User: A charged aspartate sits in a loop among mostly nonpolar residues at a site on the bacterial 4-vinyl reductase 4VR. I have a nanobody design for that site.

Target: MTSVEAFRGLHYPNKIGRLCFLSLEEVMGQNGVKALLRLADLHQYLDAYPPNDLKREFPFEAIAAYSVALGTMYGPRGARGLELRAGRVAFSLGLKEFGPLLGMADLALKLMPITMKLKIALNATAQTFDRFSDQASHVEEERGQFVYHITKCSNCISRPEPGPVFYIARGIIEEATAWVSGGRRFAVEQCSCMAQGAPSCSFNIGKEPLE

Starting nanobody: QVQLVESGGGLVQAGGSLRLSCAVSGRTSSINAVGWFRQAPGKEREFVAGIHLMVGVTYVADSAKGRFTISRDNAKNSVYLQMDSLKPEDTALYYCAATKFVLLSAVFRPELYDYWGQGTQVTVSS

Here is the predicted structure of the unmutated complex.
């Protein structure tokens, strides 16, 4: 079993770190992000967010640090809501920054069955993180659901209480499925957490729209 | 893991035709697209045509539209580039490549391709 502390020193590209802070800024404002950065001991970003490039310099530890700080500032329910919304914003901003990689406007994709659209969108999301960051992720297909696996997870590092609480990732997955389906909603639940001893941080995605 | 072998290159007169073949072997179930790229001396590698294997959709670069056709033969694990109405500007080293990326847009992006063939020379004389 891999200790999540082994993921210290792994990185996202600066562009992803920048998108995370811009997304938080959208949901809580600039002053809110400054307060968050101070509480999370991320002072290096107070004057400038990470640069807009693909250098892998945004540390995994920063994800867990601001997530824990959000919990302190807003309580667990408030932090969950903020992180879910920030995740949806991050997906939308990521489309602009990684748009050619997402290819979802192609006419042939628009004609596909919804299950194929989900399969492409979920795999593309996982492959983007896997290709451009140290986050290892992949998707499995089961009879009634897809399973999105993160096997090198940033959110689990040094958390006071381990749990399936990677809400910004859940928000990204929710928005990916909504975007590819034209606004349909699908059940998304984190079902496992590496900080609790599981082999991956995993999310179940139902194949049937909720509405 | 995945190996790509191009064939069919050669010398051809302007206005002529040529068919390139790309034989794909190894763990072929892991790839989601096959593309043809070309590079003339002193120029950057450019996309020519590609096929997304999961969806079956094909793409042809604007410079080759109406003249080049990409197709596949699943039984032979092969992808073909039929090049008609060839111009001297088509002279280049042609590469077959494969990507594990599932995205349709990855078909155009050489930086997203994981496996590359050695290339086959196409020379179009005037």
């Amino acid at each position: 079993m891999t200790s999540v502390e082994a993921f210290r020193g792994l990185h996202y590209p600066n562009k992803i770190g920048r998108l995370c802070f811009l997304s938080l800024e959208e949901v809580m404002g600039q002053n809110g992000v400054k307060a968050l950065l101070r509480l999370a001991d991320l002072h290096q970003y107070l004057d400038a967010y990470p640069p807009n490039d693909l250098k892998r310099e945004f540390p995994f530890e920063a994800i867990a640090a601001y997530s824990v700080a959000l919990g302190t500032m807003y309580g667990p329910r408030g932090a969950r809501g903020l992180e879910l919304r920030a995740g949806r914003v991050a997906f939308s901003l990521g489309l602009k920054e990684f748009g050619p990689l997402l290819g979802m406007a192609d006419l042939a994709l628009k004609l596909m069955p919804i299950t194929m659209k989900l399969k492409i969108a979920l795999n593309a999301t996982a492959q983007t993180f896997d290709r451009f960051s140290d986050q290892a992720s992949h998707v499995e297909e089961e009879r009634g659901q897809f399973v999105y696996h993160i096997t090198k997870c940033s959110n689990c590092i040094s958390r006071p209480e381990p749990g399936p609480v990677f809400y910004i990732a859940r928000g990204i997955i929710e928005e990916a499925t909504a975007w590819v389906s034209g606004g349909r909603r699908f059940a998304v639940e984190q079902c496992s957490c590496m900080a609790q001893g599981a082999p991956s941080c995993s999310f179940n995605i139902g194949k049937e729209p909720l509405e | 893991q995945v190996q790509l072998v191009e064939s069919g290159g050669g010398l051809v007169q302007a206005g002529g035709s040529l068919r390139l073949s790309c034989a794909v072997s190894g763990r072929t179930s892991s790839i989601n697209a096959v593309g043809w790229f070309r590079q003339a001396p002193g120029k950057e590698r450019e996309f020519v045509a590609g096929i997304h294997l999961m969806v079956g959709v094909t793409y042809v670069a604007d410079s080759a539209k109406g003249r080049f056709t990409i197709s596949r033969d699943n039984a032979k694990n092969s992808v073909y580039l039929q090049m008609d109405s060839l111009k001297p500007e088509d002279t280049a080293l042609y590469y077959c490549a494969a990507t594990k990326f599932v995205l349709l847009s990855a078909v155009f992006r050489p930086e997203l391709y994981d496996y590359w063939g050695q290339g086959t020379q196409v020379t179009v004389s005037s």

Reply: That aspartate is target D106, with each chain numbered sequentially rather than by an antibody scheme. Nothing here is measured: structures and outcomes alike are computed predictions.

User: Binder F108, in CDR3, has no steady target contact. Is my colleague right that F108->P weakens binding?

Reply: Yes, predicted binding is weaker, and the mutant has no reliable pose. Contacts don't explain this; proline may distort the loop.

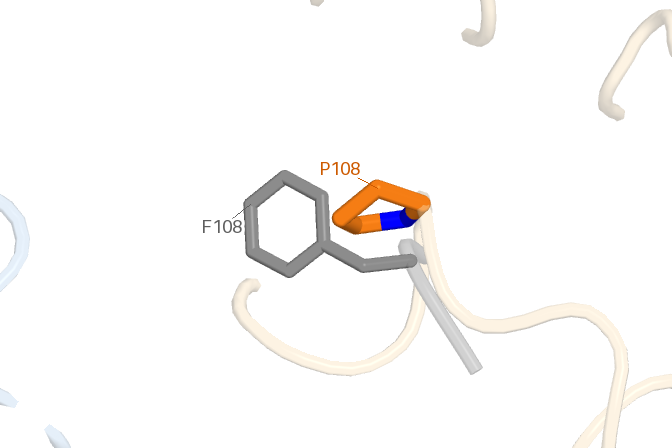
F108->P, with the old side chain gray and the new one orange; target residues, blue in these close-ups, are too distant to appear. Here and below, any dashes link polar atoms that lie close in one sampled model; only those that persist from model to model count as bonds in the text.

User: Binder L104, in CDR3, rests against target D106. Suppose it carries L104->Y. Is it a poorer binder?

Reply: Yes, a far poorer one in the prediction. No convincing complex forms, perhaps because the large ring cannot fit beside the target loop.

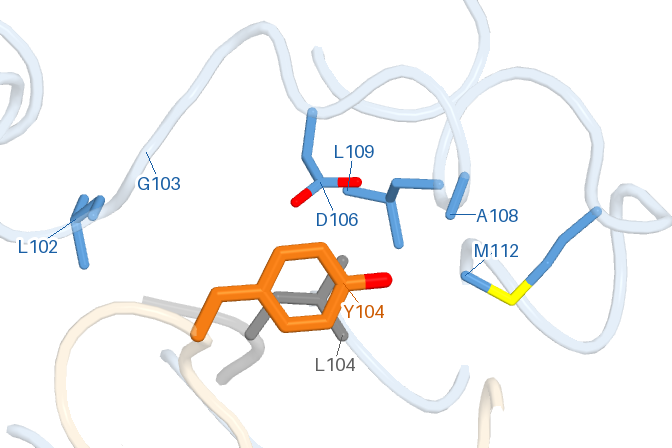
L104->Y near target G103, D106 and L109.

User: What happens to affinity if that leucine beside target D106 takes L104->P instead?

Reply: Predicted affinity rises, making this the best design so far. Proline only grazes D106, so any benefit may come from its compactness or a stiffer CDR3.

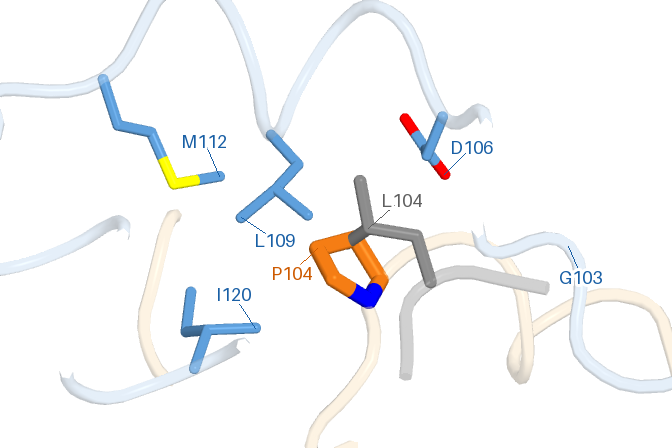
L104->P near target G103, D106 and L109.

User: In CDR3, binder L112 now lies against target L102, and its backbone hydrogen-bonds to target R131. Does L112->R bind more poorly?

Reply: Yes, it is expected to bind much more poorly. The pose becomes uncertain. Arginine probably spoils a nonpolar contact while bringing positive charge near R131.

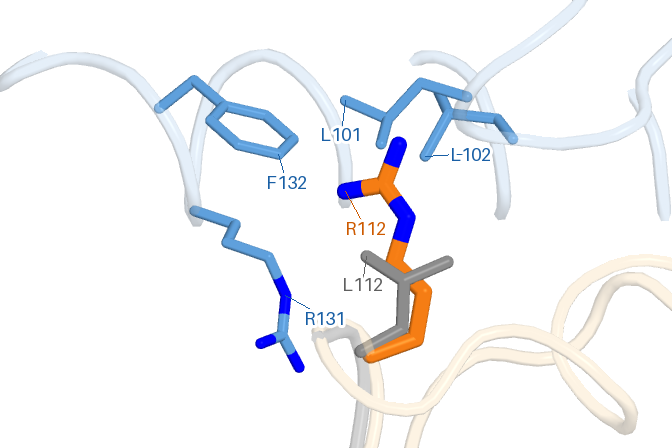
L112->R, laid onto the earlier pose, near target L102, R131 and F132.

User: Binder V55, in CDR2, touches target M112. Would V55->M make a poorer binder?

Reply: No, a far better one by prediction, and it becomes the best design so far. Methionine reaches target L109, M116 and I120 as well as M112. Its long, flexible chain likely fills a hydrophobic patch that valine only skims.

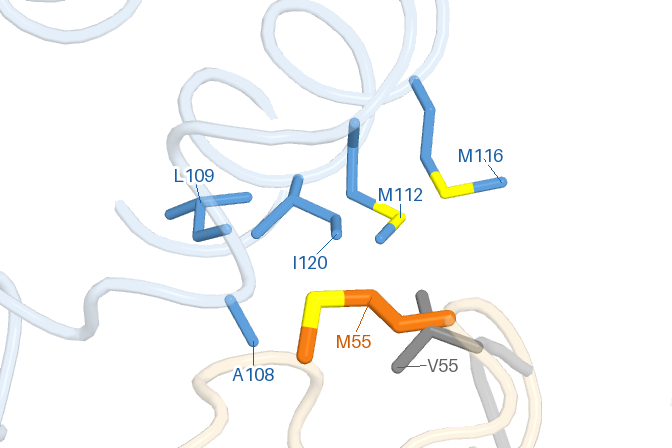
V55->M among target L109, M112, M116 and I120.

User: Binder V102, in CDR3, contacts target I120, N123, A124 and Q127, with a backbone hydrogen bond to Q127. What does V102->M do to affinity?

Reply: Computed affinity holds steady, so valine stays. Methionine keeps the hydrogen bond and packs against target K119, I120 and N123. It seems to trade contacts along the helix without a net gain.

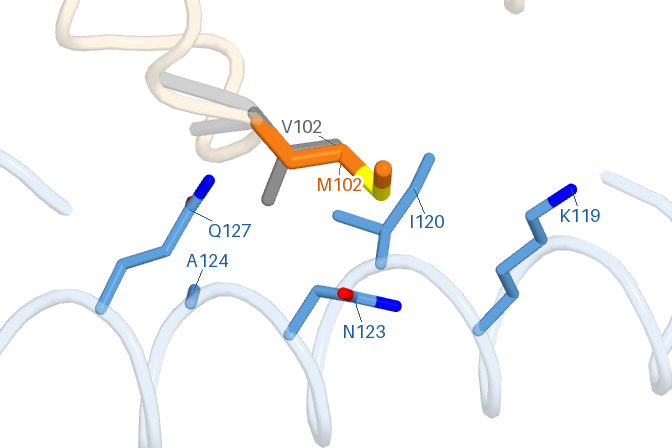
V102->M near target K119, I120, N123 and Q127.

User: Binder L103, also in CDR3, sits against target L102 and A124. My colleague thinks L103->W weakens binding. Is that so?

Reply: No, predicted binding is stronger, and this is now the best design so far. Tryptophan keeps both contacts and adds target Q127 and R131. Binder P104 gains contact with target G103, and binder S105 a backbone hydrogen bond with target L102. The broad ring and closer loop plausibly outweigh a lost salt bridge between binder D114 and target R131.

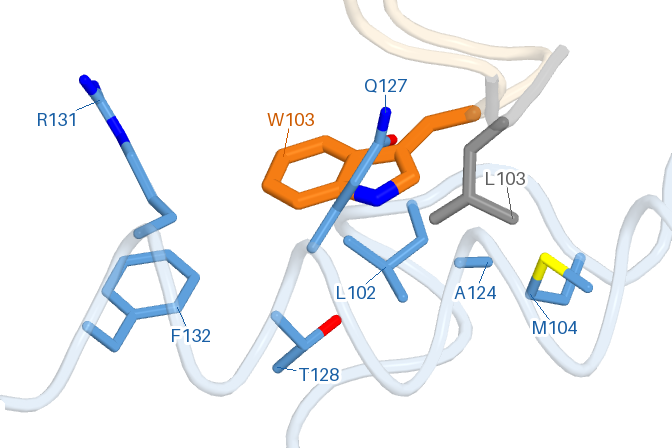
L103->W among target L102, A124, Q127 and R131.

User: Binder M55 now nestles among target A108, L109, M112 and I120. Suppose M55->W goes in. Is the binder poorer?

Reply: Yes, much poorer as modelled. No dependable pose emerges. The patch seems to reward reach beyond valine's, but not a wide, rigid ring.

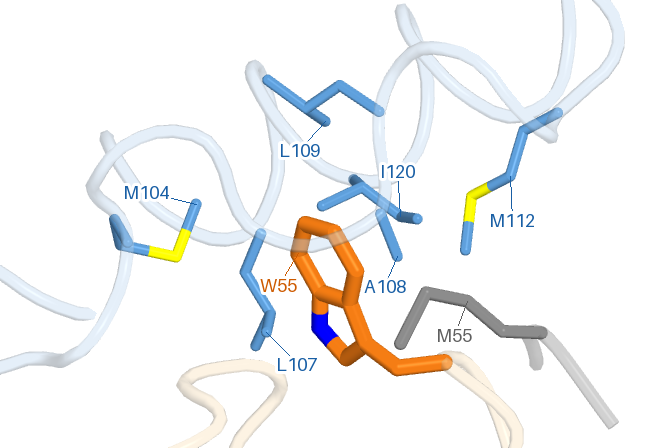
M55->W near target A108, L109, M112 and I120.

User: Binder F101, in CDR3, leans on target Q127 and R131. How does affinity respond to F101->W?

Reply: Predicted affinity falls. The new ring touches target L102, Q127 and T128, and binder D114 regains its salt bridge. However, binder W103 loses target Q127 and R131, and binder P104 loses target G103. The two tryptophans may compete for space.

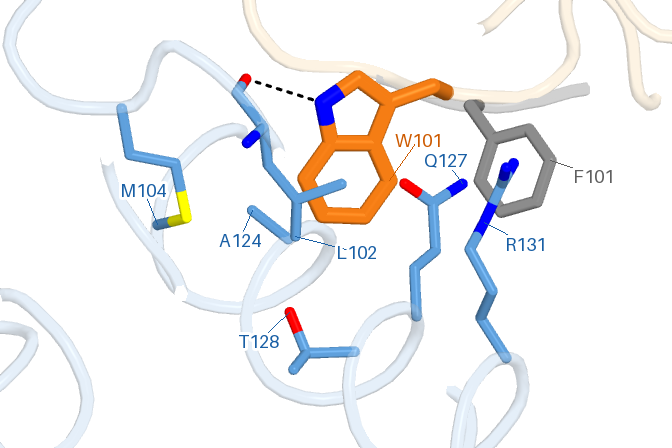
F101->W near target L102, Q127, T128 and R131.

User: Binder R109, in CDR3, hydrogen-bonds to the backbone of target L101. Is it true that R109->S binds more poorly?

Reply: Yes, according to the prediction. Serine makes no lasting target contact and is probably too short to reach that backbone.

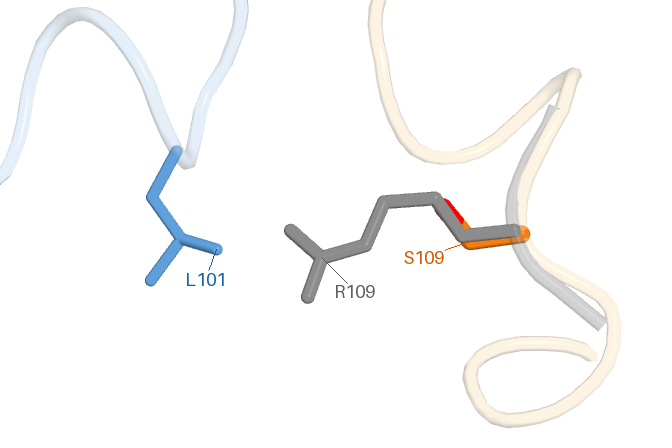
R109->S near target L101.

User: Binder S105, in CDR3, hydrogen-bonds to the backbones of target L101 and L102 and packs against L102. Would S105->F leave a poorer binder?

Reply: Yes, the computed result is poorer. Phenylalanine touches target L102 and G103, but the hydrogen bonds disappear. This stretch of backbone apparently favors a small polar partner over added nonpolar surface.

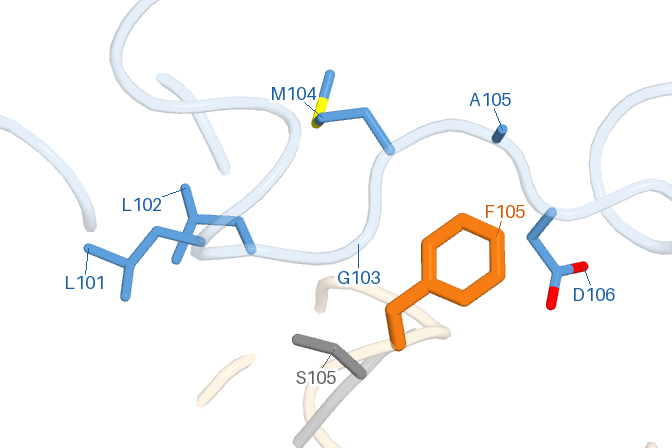
S105->F near target L101, L102 and G103.

User: Returning to binder R109 and its bond to target L101, what happens to affinity with R109->P?

Reply: Modelled affinity drops sharply. Proline touches L101 but cannot donate a hydrogen bond, and the pose shifts. Binder W103 picks up target L109 and I120, and binder F101 target A124. Meanwhile, binder M54, M55 and Y59 lose their links to target K119, L109 and D106, respectively. Like serine, proline gives up the bond, and it may also reshape CDR3.

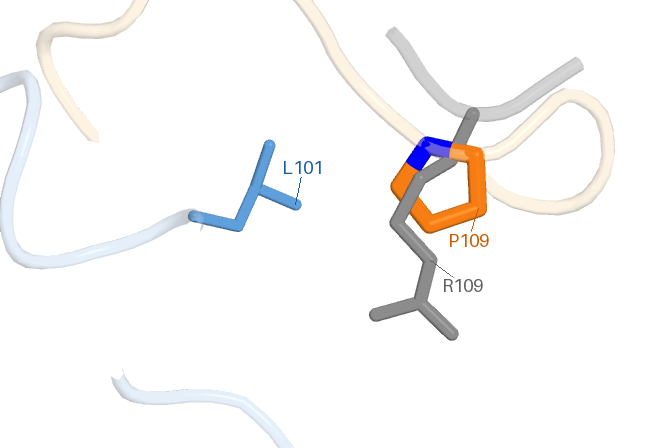
R109->P near target L101, with the old binder laid onto the new pose.

User: Binder P104 now rests on target G103 and D106. Does the reversal P104->L weaken binding, as my colleague thinks?

Reply: No, predicted binding is comparable, and proline stays. Leucine touches target G103 and forms a backbone hydrogen bond with target L102. Binder M55 and W103 gain target M104, and W103 bonds to target T128. Against that, M55 loses target L109, and hydrogen bonds from binder Y59 to target D106 and binder S105 to target L101 break. Proline's earlier advantage seems to depend on the surrounding residues.

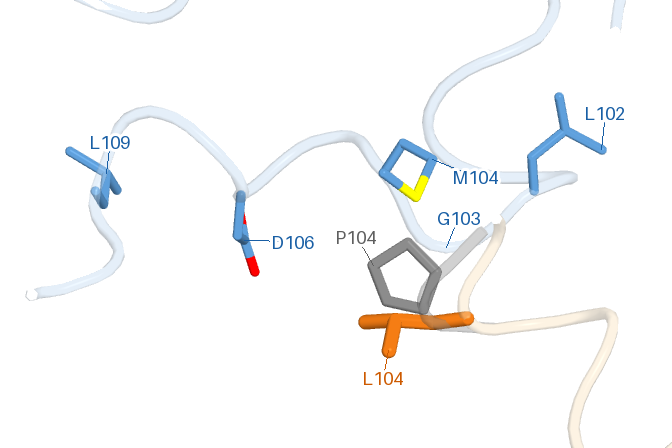
P104->L near target L102, G103 and D106.

User: Suppose that proline against target G103 and D106 takes P104->K. Is the binder poorer?

Reply: Yes, it is predicted to be far poorer. Lysine forms a salt bridge with D106 and hydrogen-bonds to the target backbone at L102 and G103, but it approaches the like charge of target K110. Binder Y59 and R109 lose their hydrogen bonds, and binder M55 swaps target L109 for M104. Repulsion and disturbed neighbors likely cost more than the salt bridge returns.

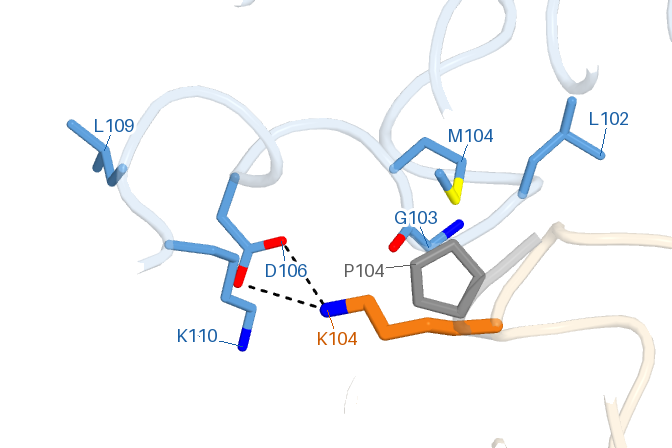
P104->K near target G103, D106 and K110.

User: Binder V102 now touches target N123 and A124, still bonding through its backbone to target Q127. What does V102->R do to affinity?

Reply: Expected affinity falls steeply, with no trustworthy pose. Since methionine is tolerated, length alone is an unlikely cause; positive charge near target K119 and I120 may be responsible.

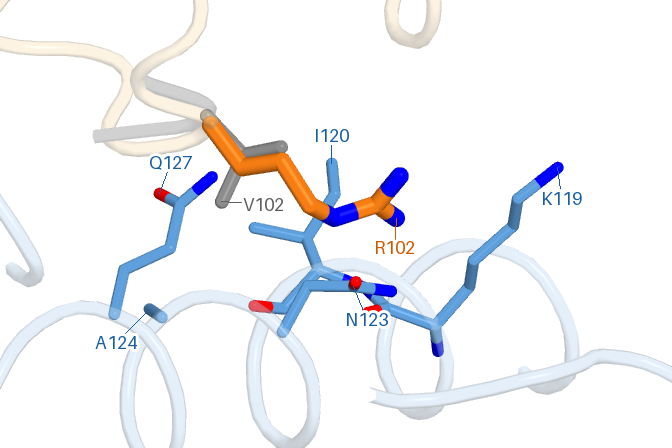
V102->R, laid onto the earlier pose, near target K119, I120 and N123.

User: Which design is best overall?

Reply: The one carrying L104->P, V55->M and L103->W. It is predicted to bind far better than the start, with a confidently modelled interface.

Its sequence: QVQLVESGGGLVQAGGSLRLSCAVSGRTSSINAVGWFRQAPGKEREFVAGIHLMMGVTYVADSAKGRFTISRDNAKNSVYLQMDSLKPEDTALYYCAATKFVWPSAVFRPELYDYWGQGTQVTVSS

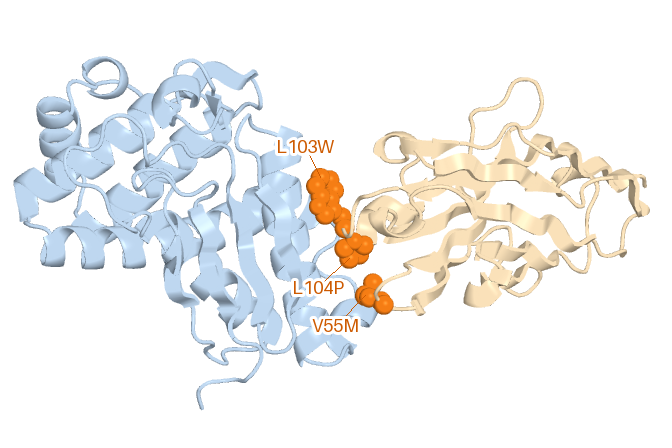
The final complex, with the target pale blue, the binder pale orange and the changed side chains as orange spheres.

User: What does this target want from a binder?

Reply: The predictions favor flexible, nonpolar methionine at binder 55 for the patch around target L109, M112 and I120. Along the target helix bearing A124, Q127 and R131, they favor phenylalanine at binder 101, valine or methionine at 102 and tryptophan at 103. Binder 104 suits proline or leucine, beside the target D106 that binder Y59 hydrogen-bonds to. The target backbone at L101 and L102 calls for hydrogen-bond donors: short serine at binder 105 and long arginine at 109.

On the binder, the predictions argue against tryptophan at 55 or 101, tyrosine at 104, phenylalanine at 105, serine at 109 and proline at 108 or 109. They also disfavor positive charge at 102, 104 or 112, even where it gains a salt bridge.